# Reading a nanobody interface with glutaredoxin

The starting design was a 123-residue nanobody that sat against glutaredoxin using all three CDRs and a little of its framework.

Target sequence: MAHVKVYTTPICPYCMQAKTLLKNKGADFEEIGMHDLSPADRQALMQKTNNYRTVPQIFIGDTFVGGFDQLAALEREGKLDAMLAQ

Starting nanobody: EVQLLESGGGEVQPGGSLRLSCAASGFTFIVWQESWYRQAPGKQREWVSVIGRSGKIWYAESVKGRFTISRDNAKNTLYLQMSSLRAEDTAVYYCVREAVRESPRELELFDYWGQGTLVTVKP

The predicted pose of the binder on its target:
Amino acid sequence: MAHVKVYTTPICPYCMQAKTLLKNKGADFEEIGMHDLSPADRQALMQKTNNYRTVPQIFIGDTFVGGFDQLAALEREGKLDAMLAQ
Amino acid sequence: EVQLLESGGGEVQPGGSLRLSCAASGFTFIVWQESWYRQAPGKQREWVSVIGRSGKIWYAESVKGRFTISRDNAKNTLYLQMSSLRAEDTAVYYCVREAVRESPRELELFDYWGQGTLVTVKP
Repeated sequence: MAHVKVYTTPICPYCMQAKTLLKNKGADFEEIGMHDLSPADRQALMQKTNNYRTVPQIFIGDTFVGGFDQLAALEREGKLDAMLAQ
Repeated sequence: EVQLLESGGGEVQPGGSLRLSCAASGFTFIVWQESWYRQAPGKQREWVSVIGRSGKIWYAESVKGRFTISRDNAKNTLYLQMSSLRAEDTAVYYCVREAVRESPRELELFDYWGQGTLVTVKP
């Protein structure tokens, strides 16, 4: 199973929806608060996401998926289970 | 309107001290990190110190032990106490706030930068 990371902020309805979707798929995930990132980790995140400007920011393994809309689109397209199984 | 106003820059001898201040006003969103950056002539902008919403503090290795970041929440003001200054500390210093803003379908991340205050450490 791929390691899933969800980067969040303290008040984020779409982060809650992303977590709910992942839980409904039976996926475990690590929630990482943007406010708890060191400057080095923040810089690395910005590089990996090409300065993605919204939350949540979701990784499945090493793949940056995007936010909730992108995660939900993968589920609608029937692709999310295969990505999580990796 | 959101404003960040730096002050406290100037000229100082090597080994001297300065205290930078950054007063913020007009913020209506969640600020989750505050920081100081600097840019020396001909160099890339670099972070100097960060204080997170949780109170976690980070310093760049080049300033550890010499600089102290602090915040007065009642005054909505961020500080940088600079000590044991060296010629390589000469730069324009910027305060930065990182925040989230609601938009119709998402929470948008953004940062605000002050205009900068020049610190010159004489050779």

All structures and binding effects here were model predictions, and none was measured in an experiment. Numbering runs sequentially along each chain, without an antibody scheme.

On one side, binder W58 lay along target D36, L37, S38 and P39, with binder W47 and V50 also meeting that proline. In CDR1, W32 covered target M34 and H35, and Q33 hydrogen-bonded to the backbone of target L37. On the other side, CDR3 residues L107 and L109 made backbone hydrogen bonds with target V55 and R53, respectively, while binder E98 formed a salt bridge with target R42.

Each candidate was built from and compared with the best design so far, called the reference. All mutations were in the binder.

## CDR3 along the target's R53–V55 loop

The first candidate carried L107V, shortening a leucine that rested against target C12 and V55. In the model, this likely left complex formation unaffected. Valine kept both contacts and the backbone hydrogen bond, which suggested that leucine's extra reach was dispensable. Some contacts elsewhere dropped out, including binder Q33's bond to target L37, and the reference stayed as it was.

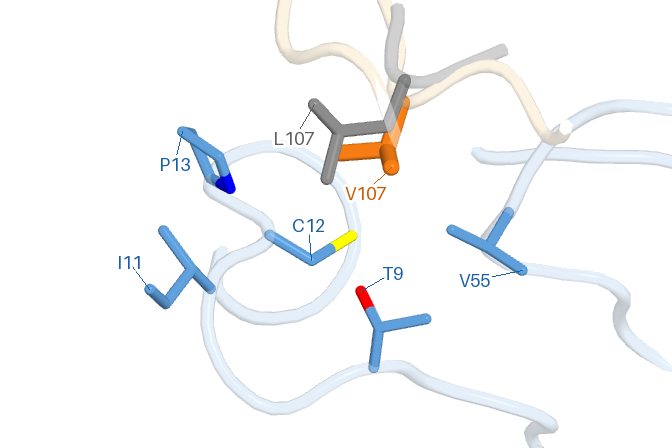
L107V near target C12 and V55, with the old side chain gray, the new one orange and target residues blue. The close-ups each come from a single predicted structure, whose polar contacts are dashed; the text counts only contacts that most of the models share.

F110V replaced a phenylalanine that only grazed target R53. Given this mutation, the model expected unaltered binding. Valine made no lasting target contact, so the ring had probably contributed little. The mutation was not kept.

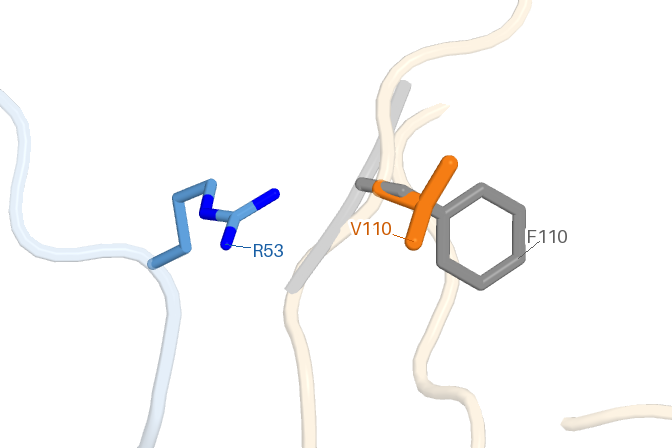
F110V beside target R53.

## CDR2 and the target's H35–P39 stretch

K56Y put an aromatic ring in place of a lysine at the edge of contact with target D36. This binder was predicted to underperform the reference. The model could not place it confidently, so there were no new contacts to read. A rigid, bulky ring may have fitted poorly beside the aspartate.

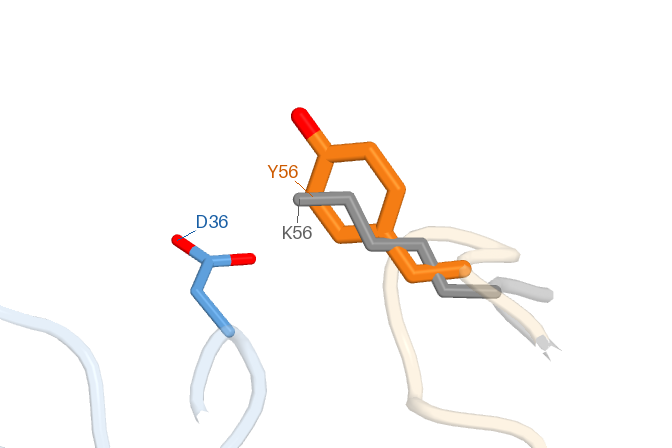
K56Y beside target D36.

W58D removed the tryptophan spanning target D36 through P39. Against the reference, it likely lost on predicted binding. No reliable pose emerged. Aspartate would give up the indole's broad packing surface and bring a negative charge near target D36, and either could have mattered.

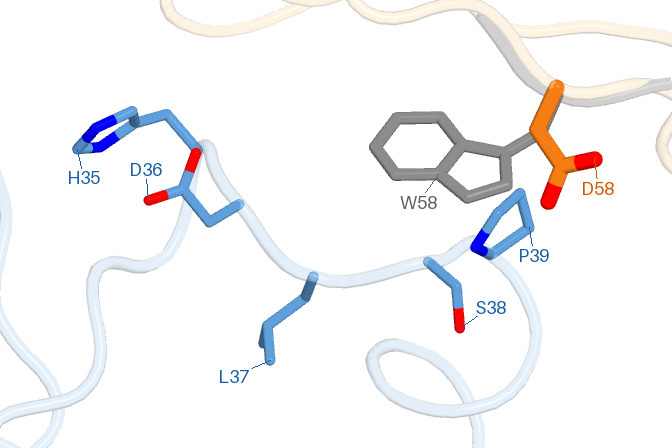
W58D laid onto the earlier design's pose, alongside target H35 through P39.

K56Y/V100Y combined the tyrosine near target D36 with another in CDR3, where valine had leaned on target T9. The pair was expected to weaken the complex. Its placement was uncertain, and since K56Y had been unfavorable alone, the result said little about V100Y. The starting design remained the reference.

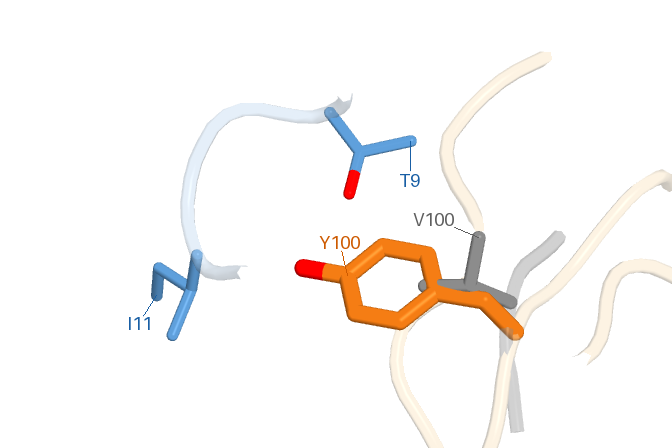
V100Y near target T9 and I11.

G52S/E102L changed a glycine that skimmed target H35 and a CDR3 glutamate with no regular target partner. By prediction, it likely favored complex formation, and it became the reference.

Binder S52 now lay against target H35 and hydrogen-bonded to its backbone, while L102 just reached target Y14. Binder Q33 lost its bond to target L37. A small hydroxyl finding a backbone partner was a plausible source of the gain, but neither mutation was tested alone.

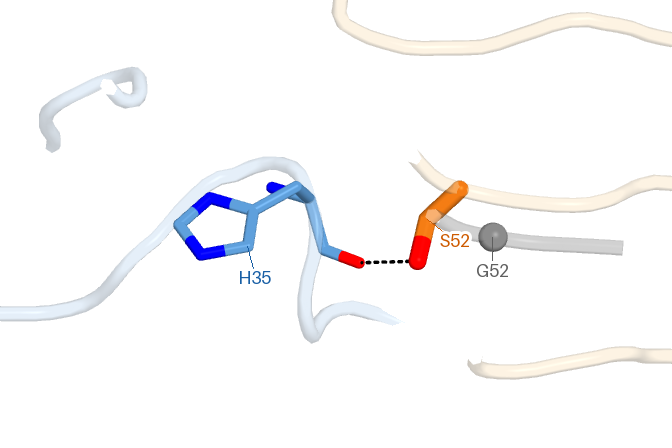
G52S beside target H35.

K56H/W58N altered both the lysine, now settled against target D36, and the tryptophan along target D36 through P39. Given this pair, the model expected greatly diminished binding. It found no convincing pose, and the pair was dropped. Asparagine's small polar side chain probably could not replace the indole, consistent with W58D, though the histidine may have added to the loss.

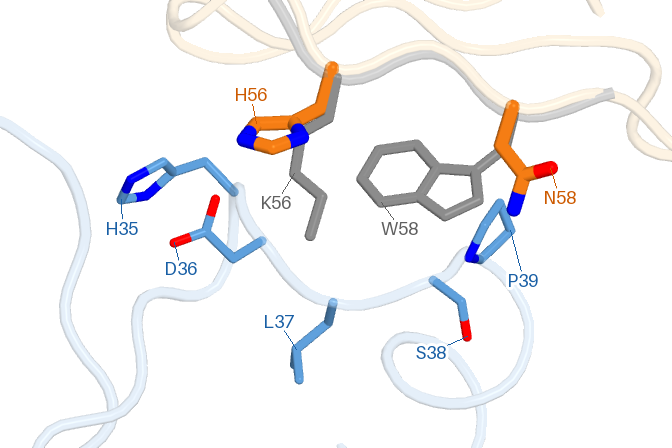
K56H/W58N laid onto the earlier design's pose, near target H35 through P39.

K56Y was then tried on the reference containing G52S/E102L, where the lysine contacted target D36. The resulting binder was predicted to fall short of that reference. Again it had no dependable pose, suggesting that tyrosine suited this position poorly in either background.

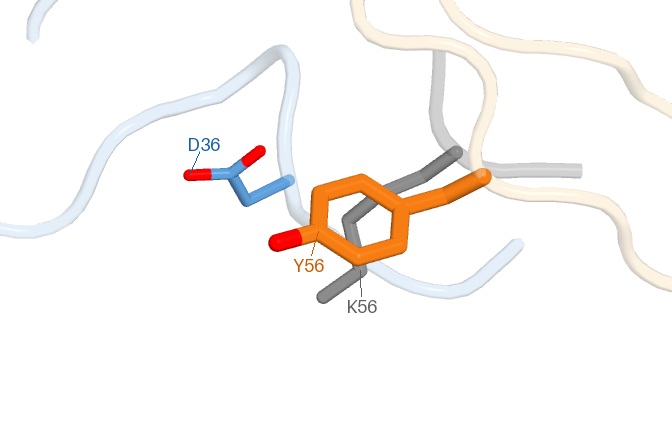
K56Y next to target D36.

## CDR1, CDR3 and the neighboring CDR2 contacts

W32A/E106R trimmed a tryptophan lying against target M34, H35 and R42, and reversed the charge of a glutamate that brushed target Y14 and T54. Against the reference, the pair likely won on predicted binding, and both mutations were carried forward.

Binder A32 retained only target H35, while R106 packed against target T54. Binder Q33 regained its bond to target L37, and binder S52 switched its hydrogen bond from target H35 to D36. Removing bulk may have let these loops settle, or arginine may have suited its surroundings better. The two effects could not be separated.

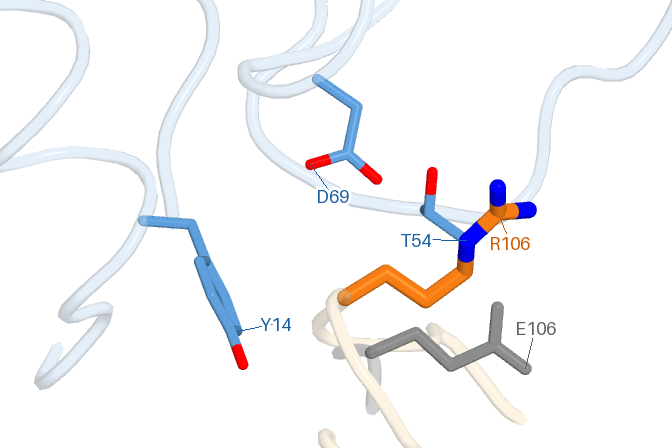
E106R among target Y14, T54 and D69.

W58T/V100L exchanged the tryptophan over target D36 through P39 for threonine and lengthened the valine touching target T9. The combination was expected to weaken the complex substantially and was discarded. No trustworthy pose was available. Leucine's share was unknown, but the result fitted the earlier losses with small polar residues at binder position 58.

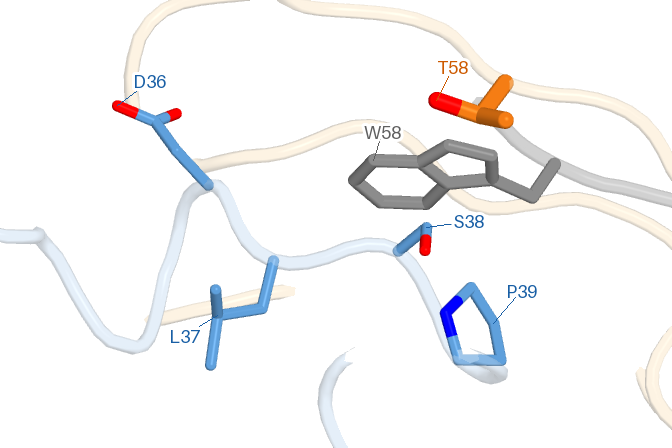
W58T alongside target D36, L37, S38 and P39.

E108I replaced a glutamate resting on target T54. According to the model, it likely made no difference to complex formation. Isoleucine made only glancing contact with target R53 and T54, so neither the acid nor its packing seemed essential. The reference kept E108.

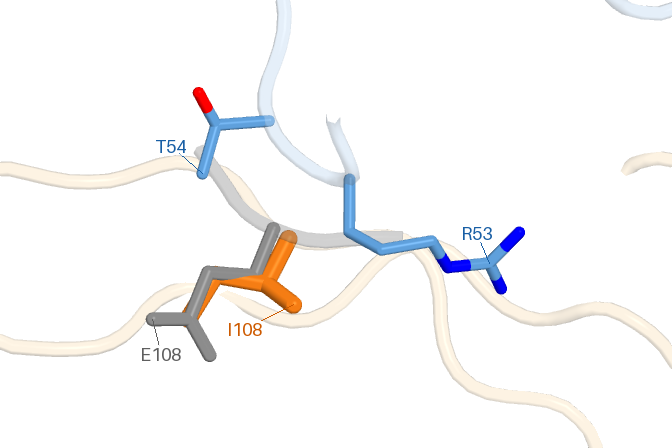
E108I near target R53 and T54.

Q33N/E108N changed that same glutamate and shortened a glutamine that touched target H35 and hydrogen-bonded to the backbones of H35 and L37. Given these mutations, the model expected diminished binding.

Binder N33 only skimmed target M34, H35 and R42, N108 sat loosely by target R53 and T54, and binder S52 lost its bond to target D36. The shorter amide at 33 probably could not reach the target backbone. Position 108 had tolerated isoleucine, although that did not clear asparagine. Neither mutation was kept.

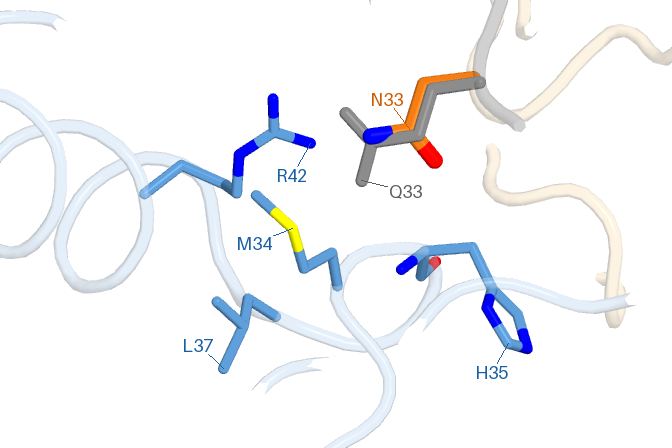
Q33N among target M34, H35, L37 and R42.

A99V enlarged a CDR3 alanine that had no persistent contact with the target. This binder was predicted to outbind the reference and took its place. Valine had no steady target partner either, so its own contacts did not explain the gain. Binder Q33 acquired a hydrogen bond to target R42, and the branched side chain may have acted indirectly by shaping the loops.

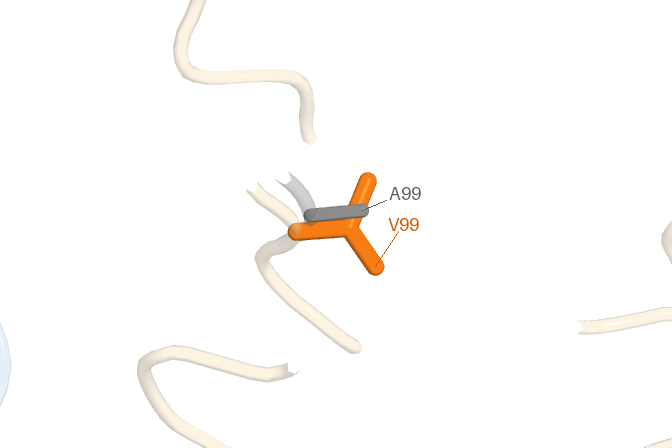
A99V, with no target residue close enough to be drawn.

L107F introduced a ring where leucine met target C12 and V55. Against the reference, it likely tied on modelled binding. Phenylalanine preserved those contacts and the backbone bond to target V55, and also reached target P13 and Y14. The broader contact brought no evident benefit, suggesting that the backbone pairing mattered more than side-chain size. Leucine stayed.

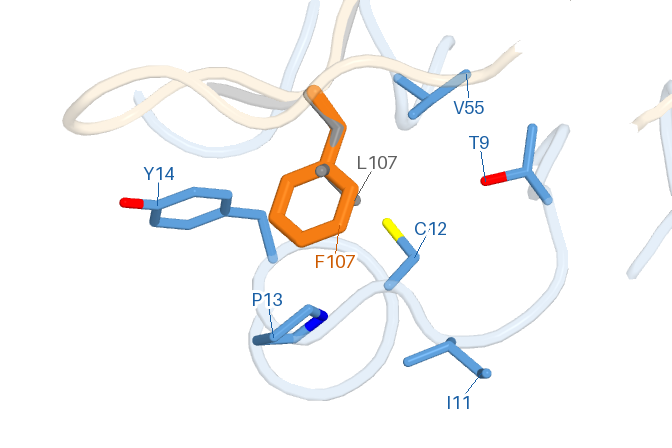
L107F near target C12, P13, Y14 and V55.

K56L removed the charge from the side chain lying against target D36. It was expected to leave the strength of the complex unchanged and was not adopted. Leucine still packed against the aspartate, while binder Q33 lost its bond to target R42. A positive charge therefore seemed optional at 56, making tyrosine's bulk or shape the likelier cause of its earlier losses.

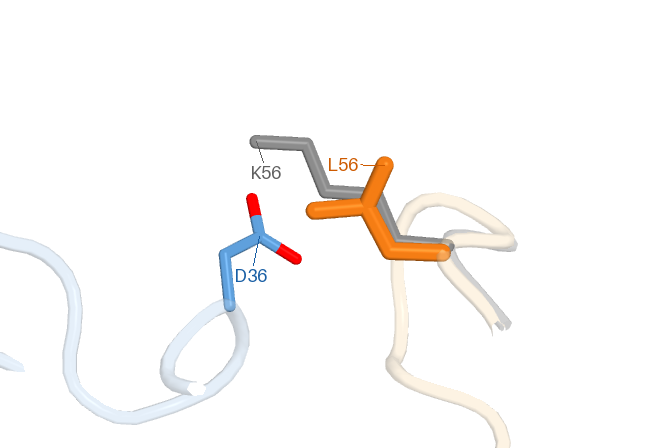
K56L beside target D36.

A32L extended the alanine that contacted target H35. In the calculation, this likely favored complex formation, and the candidate became the reference.

Leucine kept target H35 and added target T9. Elsewhere, binder L109 gained packing against target R53, and binder Q33 lost its bond to target R42. This single mutation showed a predicted preference for leucine over alanine, probably because a medium-sized hydrophobic side chain could bridge the two target loops.

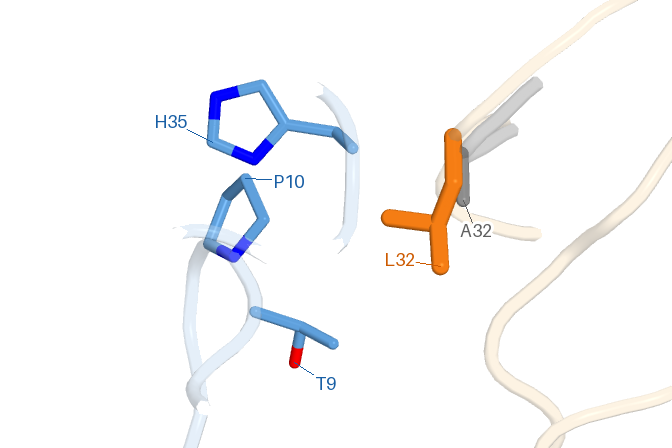
A32L near target T9, P10 and H35.

## Around target D36, R42 and V55

Q33E/S54T/L107V involved all three CDRs. Binder Q33 had bonded to the backbones of target H35 and L37, S54 had bonded to target D36, and L107 had rested on target C12 and V55. Given all three mutations, the model expected about the same binding, so the reference stood.

Binder V107 preserved the leucine's contacts, but E33 only grazed target R42, and binder T54 only brushed target H35 and D36. Binder L32 and R53 lost their packing on target H35, and binder S52 lost its bond to target D36. These thinner contacts did not explain the tie.

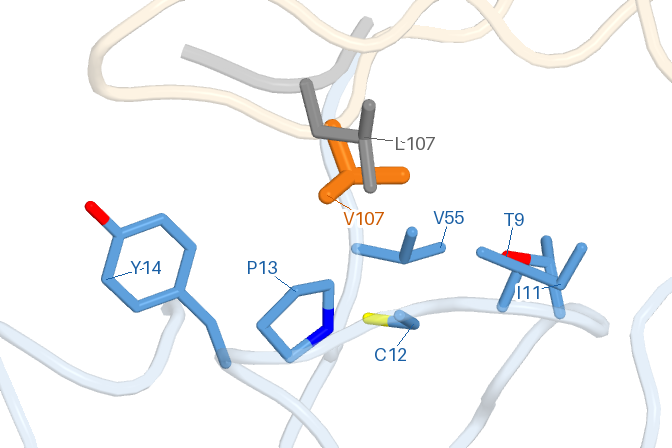
L107V among target C12, P13, Y14 and V55.

S54T/L107V/F110V changed the serine bonded to target D36, the leucine on target C12 and V55, and the phenylalanine at the fringe of target R53. This binder was predicted to outperform the reference, and all three mutations were kept.

Binder T54 held the hydrogen bond to target D36 and added packing, plausibly through its extra methyl group. The valines kept their predecessors' contacts, while binder L109 lost touch with target M34. L107V and F110V had each been neutral in the starting design, which made threonine a tempting explanation, but the background had changed and S54T was never isolated.

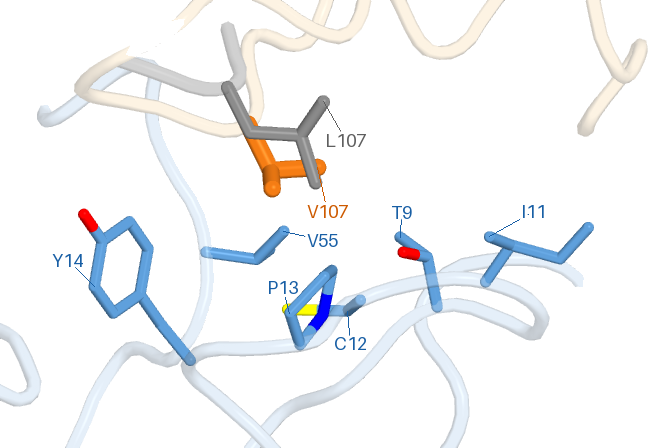
L107V with target T9, I11, C12 and V55 nearby.

L32T/Q33E/W58Y replaced the leucine bridging target T9 and H35, the glutamine bonded to the backbones of target H35 and L37, and the tryptophan along target D36 through P39. Against the reference, it likely lost on computed binding.

Binder T32 made only slight contact with target T9, H35 and R42. Binder E33 formed a salt bridge with target R42 but lacked the backbone bonds, and Y58 covered only target S38 and P39. Binder T54 lost its bond to target D36, and binder L109 traded packing on target R53 for M34. The new charge pair apparently could not offset the losses, though no single mutation could be blamed.

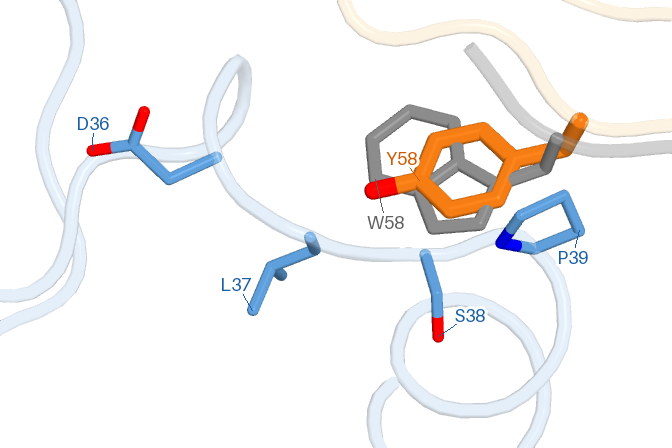
W58Y alongside target D36 through P39.

## The whole interface

The best design was the reference established by S54T/L107V/F110V. Relative to the start, it carried W32L/G52S/S54T/A99V/E102L/E106R/L107V/F110V. Its predicted binding was far better, and its interface was modelled with confidence.

Final nanobody: EVQLLESGGGEVQPGGSLRLSCAASGFTFIVLQESWYRQAPGKQREWVSVISRTGKIWYAESVKGRFTISRDNAKNTLYLQMSSLRAEDTAVYYCVREVVRLSPRRVELVDYWGQGTLVTVKP

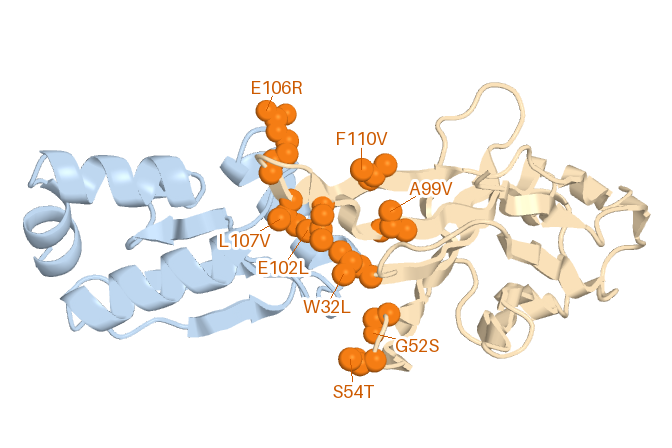
The final complex, with the target pale blue, the binder pale orange and side chains that differ from the start as orange spheres.

The predictions favored a binder that covered the target's H35–P39 stretch with both packing and hydrogen bonds. That meant tryptophan at binder 58, supported by W47 and V50 around target P39, and glutamine at binder 33 to reach the target backbone. Leucine at binder 32 linked target T9 and H35. Small hydroxyl residues at binder 52 and 54 bonded to target D36, though each arrived with other mutations. Binder K56 added a salt bridge there, but leucine had been tolerated.

In CDR3, the favored arrangement paired the backbones of binder 107 and 109 with target V55 and R53, flanked by salt bridges from binder E98 to target R42 and binder D111 to target R53. Valine, leucine and phenylalanine all served at 107, and valine was preferred to alanine at 99 without steady target contact.

The predictions argued against small polar residues at binder 58 and tyrosine at 56. Less certainly, because the evidence came from combined mutations, they also discouraged shortening binder Q33 or giving up its backbone bonds for a charge pair.